# Designing a helical minibinder against a TfoX/Sxy family protein

The target is a TfoX/Sxy family protein from Eubacteriales, possibly a single domain of it: MASSAEYVQFVCEQMRGAGEVTCRKMFGDYCLYCNGKVLGLVCDDVVYLKPTPTVQQRLPDAPRLPPYQGARPQVVLEELEDTDFLTQLIGDMWTELPFPKPKKAKRDAK

The starting binder has 88 residues and three helices: HPNLEDMSPDELAKEAVKQIKSIIKEIKKEGDLSLDEKYKIVFNAIKSIIYPYIKAIEKRDEKIAEEYEDELLELMMDVMEEFEEELQ

The predicted pose of the binder on its target:
């Protein structure tokens, strides 16, 4: 259960048309962000997107699977070569996502 | 283990972090484990801890659970980064 840094970098580059797409290492896998919101995860070199209305509408036949045991199901994204499609998908789904609450500074002070 | 149904989402997150830090403290004491083995044990323990807390929040409000799942993941990544720094 691990993802390669090279694959995750490729994923981020393919989505960069939608904004600042970054990744954060998550215990051998990665958490994907766009402009400060969590998009989903990369686990075992598989991209999982949060099942927003946009994602479900545009990927209606994609598998919905938990990225790790016990997680809520997310939508598997298999198309990584069509950057125009990705730009619109990620950009539109972004409006449906929450910002994480700002708790890092309080945690670091302790 | 605590009664998860009576805890607020913030209380659940604090308890999850507390349990994670306790496990990391114990794993740091293990002299016979490689760094890679320590990461795998902590990673699996973190998953087993956060799953019941997320599920408890989800029973109350699925949207709130999504927000807290992201926050818990970020907190766990912060804790793991601190753990890695202490081993170097």

The site spans strands and loops of the target. The strands contribute Arg24, Lys25, Met26, Asp29, Cys31, Tyr33, Val38 and Leu41. The loops add Phe27, Lys50, Tyr68, Gly70, Ala71, Arg72 and part of the tail running from Pro98 to Lys110.

All structures and effects here come from a prediction model, and real binding may differ. Each design mutates the parent sequence, meaning the best binder so far. At the outset, the model cannot place the binder on the target with confidence.

## 1. Ala65Gly and Met80Lys

With Ala65Gly and Met80Lys in helix 3, the design ranks worse and is dropped. Neither it nor the parent sequence has a reliable pose, so contacts offer no explanation. In general, glycine loosens a helix, and lysine puts a charge where methionine offers a nonpolar surface.

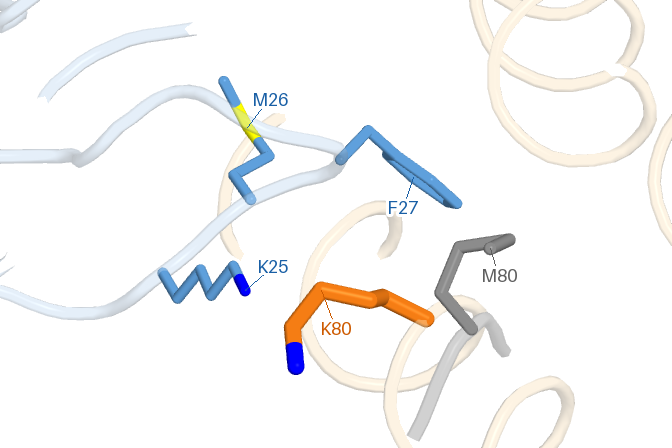
Met80Lys beside target Lys25, Met26 and Phe27; close-ups show the old side chain in gray, the new one in orange and target residues in blue. The close-ups each come from a single predicted structure, whose polar contacts are dashed; some don't hold up in repeat predictions, and the text doesn't count them.

## 2. Glu71Asp and Glu74Arg

The helix 3 pair Glu71Asp and Glu74Arg is predicted to diminish binding. One mutation shortens an acidic side chain and the other reverses a charge. The binder's placement remains uncertain, their effects cannot be separated, and neither is kept.

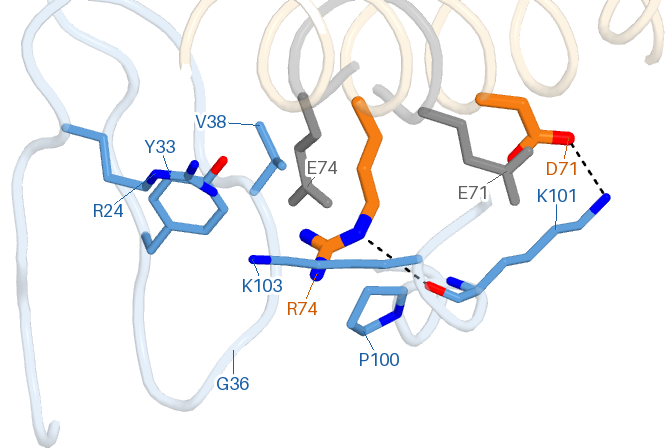
Glu71Asp and Glu74Arg with target residues including Arg24, Tyr33, Lys101 and Lys103.

## 3. Asp10Trp and Asp70Phe

Combining Asp10Trp in helix 1 with Asp70Phe in helix 3 gives a poorer predicted binder. Both replace a small acid with a bulky aromatic group. The added nonpolar surface produces no trustworthy pose, and the starting sequence stays.

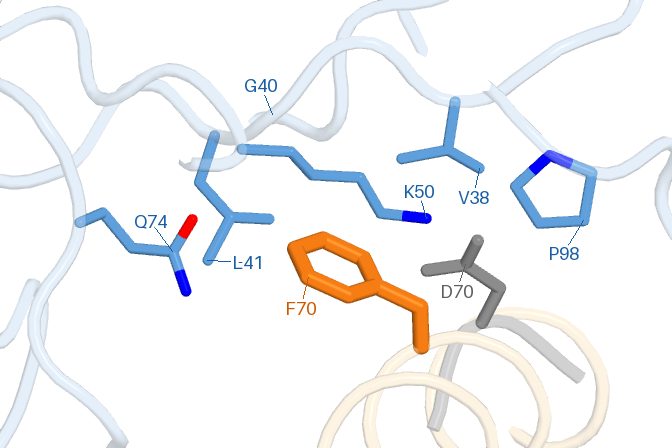
Asp70Phe with target residues including Val38, Leu41, Lys50 and Pro98.

## 4. Asp70Ser and Glu71Arg

Asp70Ser with Glu71Arg comes out behind in the prediction and is discarded. Helix 3 loses neighboring negative charges and gains a positive one. That may suit a site rich in lysine and arginine poorly, but there is no dependable pose to check the idea against.

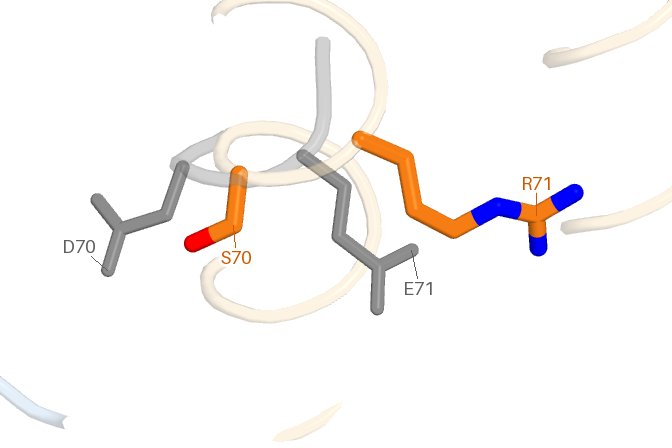
Asp70Ser and Glu71Arg, with the old binder laid onto the new pose and no target residue near enough to draw.

## 5. Met77Gln

Met77Gln, also in helix 3, is predicted to be harmful. Glutamine is about as long as methionine but ends in a polar amide. The binder still finds no clear placement, so the cause is open and Met77 stays.

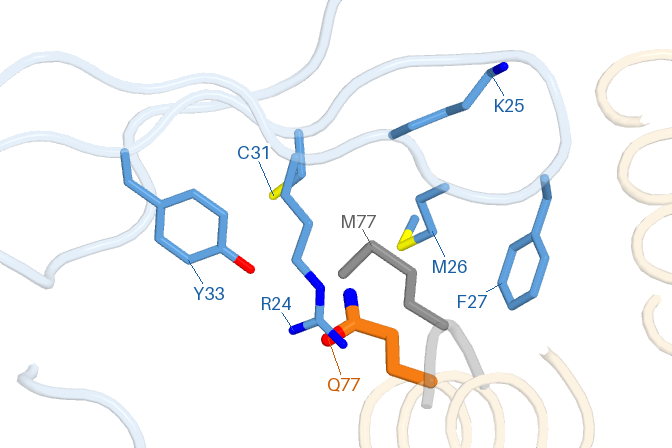
Met77Gln with target residues including Arg24, Met26, Cys31 and Tyr33.

## 6. Lys14Asp

Lys14Asp in helix 1 is predicted to boost binding. The binder now adopts a confident pose, in which its Asp14 forms salt bridges with target Lys104 and Arg107. The original lysine probably repelled this positively charged tail, whereas aspartate can attract it. This design becomes the parent sequence.

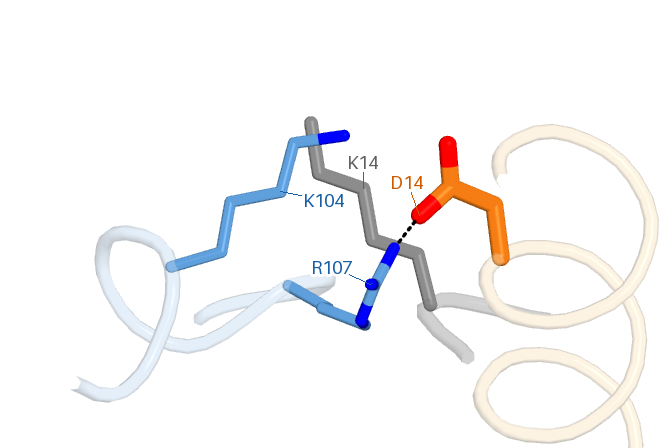
Lys14Asp with target Lys104 and Arg107.

## 7. Lys47Gln and Met77Tyr

The design carrying Lys47Gln in helix 2 and Met77Tyr in helix 3 ranks far worse. In the parent sequence, binder Lys47 pairs with target Asp29 and rests against target Tyr68, while binder Met77 lies on target Arg24, Met26 and Cys31. After the mutations, the pose is no longer reliable.

Glutamine cannot form the salt bridge, and a rigid tyrosine ring may fit poorly where flexible methionine sits. Either or both could be responsible, and neither is kept.

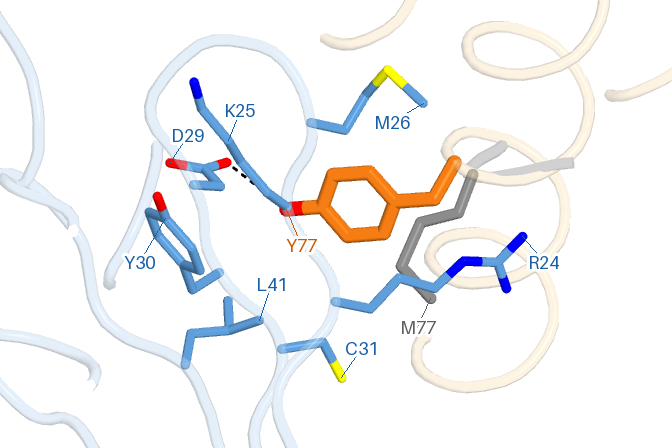
Met77Tyr with target residues including Arg24, Met26 and Cys31.

## 8. Tyr39Ile and Ile46Met

Together, Tyr39Ile and Ile46Met in helix 2 make a better predicted binder. Binder Ile39 touches target Phe27, as the tyrosine did, and position 46 has no lasting target contact in either form. Elsewhere, binder Lys21 and Leu75 gain contact with target Ala109.

The mutations may subtly adjust how the helices sit together, but the local contacts do not explain the gain or assign it to either one. Both enter the parent sequence.

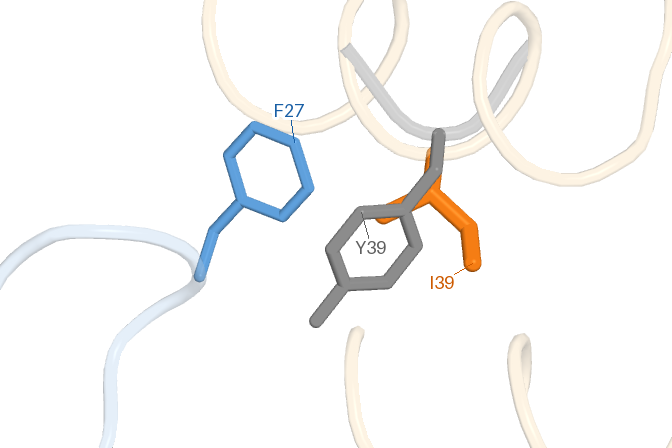
Tyr39Ile with target Phe27.

## 9. Tyr51Ala and Glu71Leu

Tyr51Ala in helix 2 and Glu71Leu in helix 3 are, as a pair, predicted to be harmless, ranking about level with the parent sequence. Binder Tyr51 covers target Tyr68, Gly70 and Ala71, whereas alanine reaches only Gly70. Binder Glu71 forms salt bridges with target Lys101 and Arg107, whereas leucine simply lies against Lys101 and Lys103.

Binder Asp10 also loses its salt bridge to target Arg107, while binder Asp14 gains one to target Lys104. Such exchanges may offset the losses. With no improvement, neither mutation is adopted.

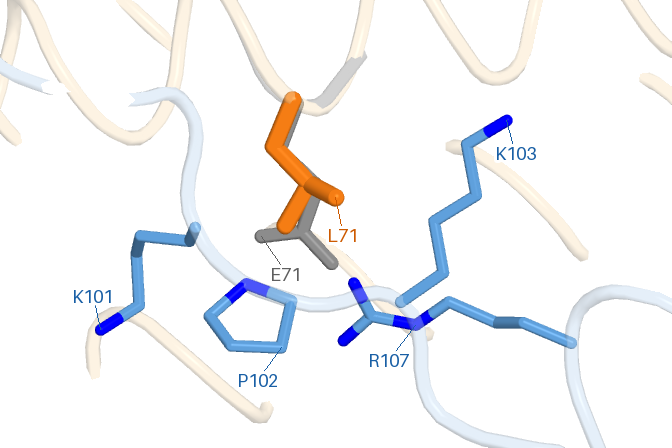
Glu71Leu with target Lys101, Pro102, Lys103 and Arg107.

## 10. Asp70Ser and Asp78Asn

Making Asp70Ser and Asp78Asn in helix 3 is predicted to diminish binding. Binder Asp70 touches target Val38 and pairs with Lys50; serine instead contacts target Pro100. At binder position 78, the salt bridge to target Arg24 becomes a neutral hydrogen bond.

Binder Glu69 takes over the pairing with target Lys50, yet the loss of charge apparently still costs something. The share of each mutation is unknown, and both aspartates stay.

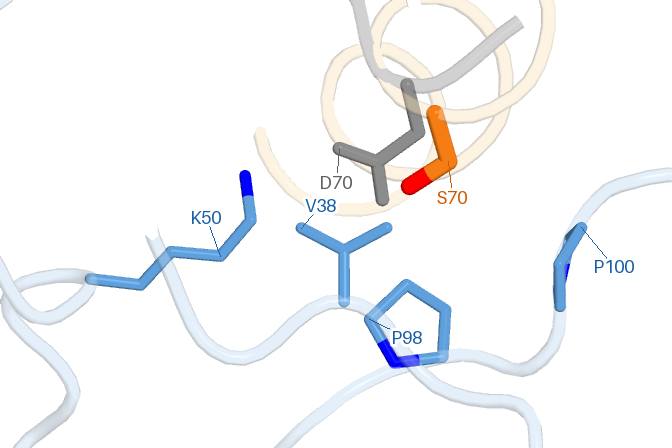
Asp70Ser with target Val38, Lys50, Pro98 and Pro100.

## 11. Leu73Met

Leu73Met in helix 3 comes out behind in the prediction. Binder Leu73 makes no consistent target contact in this parent sequence, while methionine reaches target Met26, Cys31 and Leu41. However, other contacts vanish: binder Lys40 with target Phe27, binder Tyr51 with target Ala71, and binder Met76 with target Met26.

The longer side chain may gain its own contacts by disturbing the fit around it. Leucine is retained.

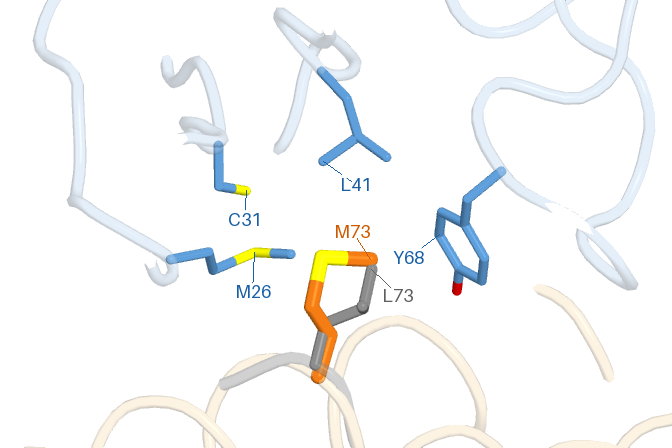
Leu73Met with target Met26, Cys31, Leu41 and Tyr68.

## 12. Phe43Asn

Phe43Asn in helix 2 yields a poorer predicted binder and is rejected. The binder's phenylalanine lies against target Met26 and Phe27, but asparagine touches only Phe27. Binder Ile39 also loses target Phe27, although binder Met46 now reaches it. A small polar amide is probably a poor substitute for an aromatic ring on this hydrophobic patch.

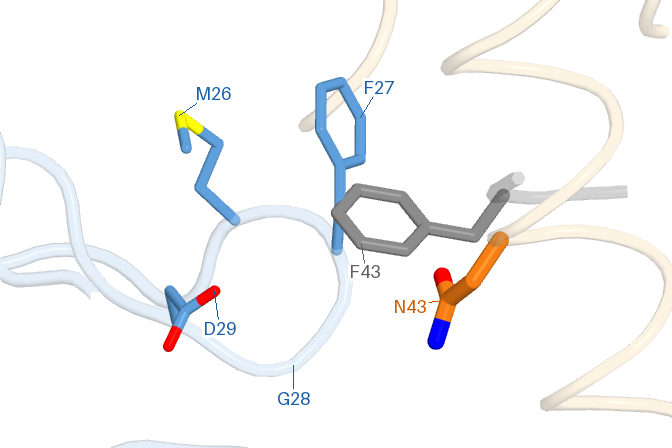
Phe43Asn with target Met26, Phe27, Gly28 and Asp29.

## 13. Glu66Asp

Glu66Asp in helix 3 is predicted to be helpful. Both side chains rest against target Lys50 and Pro98, but the salt bridge switches from target Lys50 to Arg72.

The charge is unchanged, which points to geometry. Binder Asp70 already pairs with target Lys50, so the shorter acid may spread the binder's negative charge more usefully across the site. Asp66 joins the parent sequence.

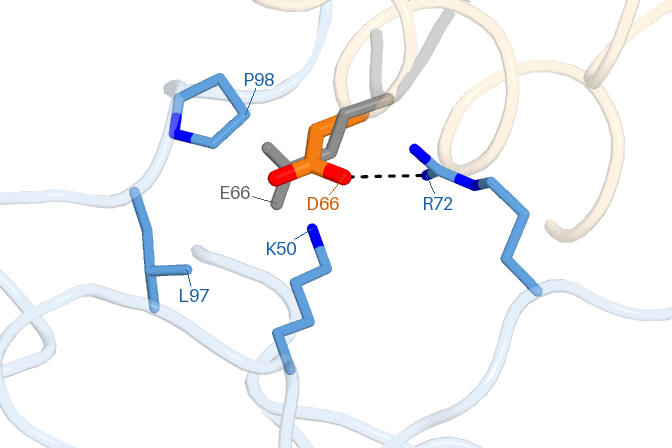
Glu66Asp with target Lys50, Arg72, Leu97 and Pro98.

## 14. Phe43Asn

Made on the parent sequence that now contains Asp66, Phe43Asn ranks far worse. The asparagine touches target Phe27 and hydrogen bonds to its backbone, but the contact with target Met26 is again lost, as is that between binder Ile39 and target Phe27.

The new hydrogen bond does not appear to make up for the missing ring. Both backgrounds favor keeping Phe43.

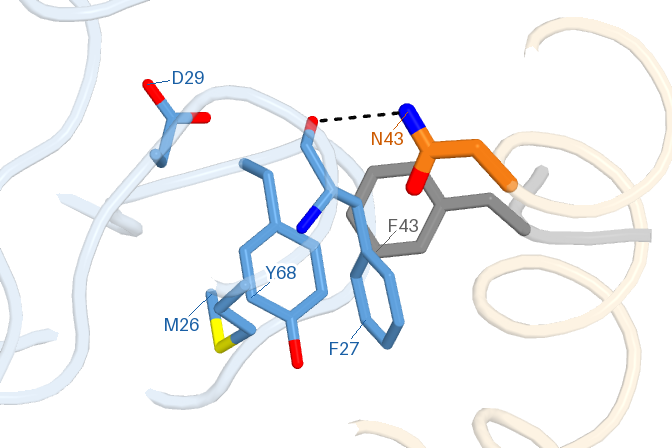
Phe43Asn with target Met26, Phe27, Asp29 and Tyr68.

## 15. Glu71Ser

Glu71Ser in helix 3 is predicted to diminish binding sharply. The glutamate's salt bridges with target Lys101 and Arg107 give way to contact with Lys101, including a hydrogen bond to its backbone. The pose shifts, and binder Asp10 and Asp14 both lose their salt bridges to target Arg107.

Glu71 thus seems to help position the target's tail where helix 1 can also engage it. Serine has neither its charge nor its reach, and is not kept.

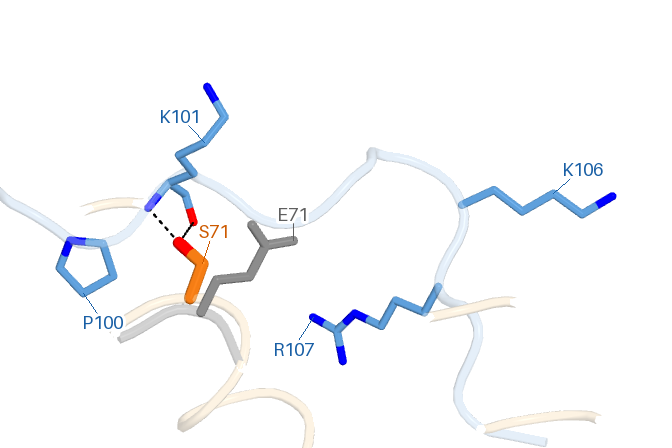
Glu71Ser with target Pro100, Lys101, Lys106 and Arg107.

## 16. Met80Thr

With Met80Thr in helix 3, the design comes out far behind in the prediction and is dropped. Binder Met80 contacts target Phe27. Threonine touches target Lys25, Met26 and Phe27, and hydrogen bonds to the Phe27 backbone.

Farther away, binder Asp10 loses its backbone hydrogen bond to target Arg107, and binder Lys21 loses target Asp108 and Ala109. The shorter residue may draw this end of the helix inward at the expense of the tail contacts. Threonine is also less comfortable in a helix.

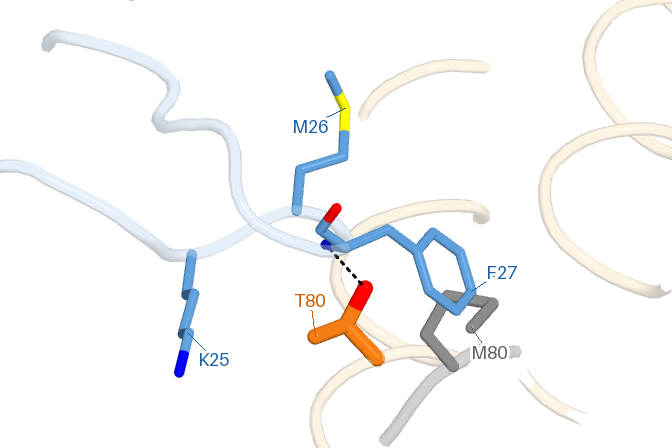
Met80Thr with target Lys25, Met26 and Phe27.

## 17. Glu71Leu

On its own, Glu71Leu is predicted to be harmful, though less so than Glu71Ser. As in design 9, leucine lies against target Lys101 and Lys103 and cannot form the glutamate's salt bridges. Binder Asp10 again loses its pairing with target Arg107.

Leucine may recover some nonpolar contact along the lysine side chains, but glutamate is preferred and stays. The level result in design 9 involved Tyr51Ala and an earlier parent sequence, so it does not show that Glu71 is dispensable.

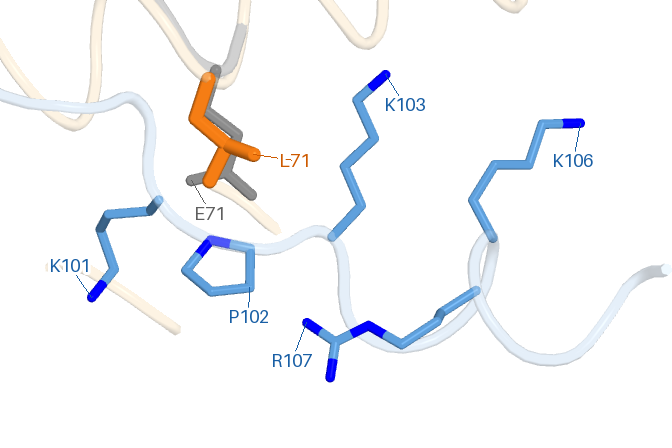
Glu71Leu with target residues including Lys101, Lys103 and Arg107.

## The resulting binder

The best sequence is that of design 13, carrying Lys14Asp, Tyr39Ile, Ile46Met and Glu66Asp. It is a far better predicted binder than the start, with a confidently modeled interface.

Final sequence: HPNLEDMSPDELADEAVKQIKSIIKEIKKEGDLSLDEKIKIVFNAMKSIIYPYIKAIEKRDEKIADEYEDELLELMMDVMEEFEEELQ

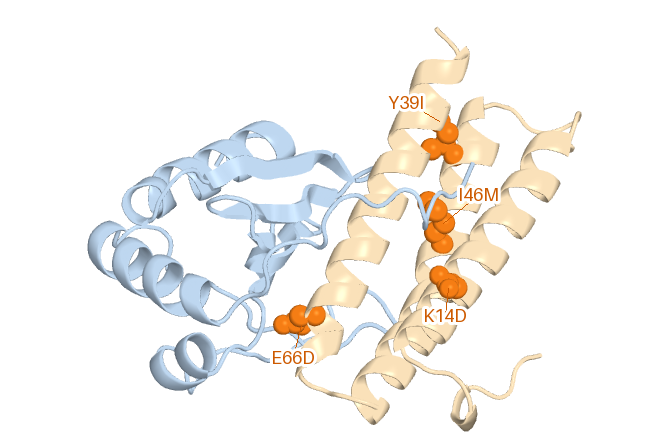
The whole final complex, with the target in pale blue, the binder in pale orange and side chains that differ from the start as orange spheres.

## What this target wants from a binder

The predictions favor acidic side chains facing the target's basic residues. Binder Asp10, Asp14 and Glu71 converge on target Arg107, with Asp10 and Glu71 also pairing with Lys101. Binder Glu58, Asp66 and Glu69 meet target Arg72, binder Asp70 meets Lys50, and binder Asp78 and Glu81 meet Arg24. Single mutations support aspartate at 14 and 66 and glutamate at 71; the other roles rest mainly on the modeled structure.

Around target Met26 and Phe27, the predictions favor hydrophobic packing. Binder Phe43 and Met80 have the clearest support, with Ile39, Leu73, Met76 and Met77 completing the patch. Binder Lys47 and Tyr51 rest on target Tyr68, though neither is mutated alone.

The predictions argue against lysine at binder position 14, serine or leucine at 71, small polar residues at 43 or 80, and methionine at 73. Extra contacts at one position are a poor guide when others are lost. The favored binder covers the hydrophobic patch while keeping its acids paired with the target's basic tail.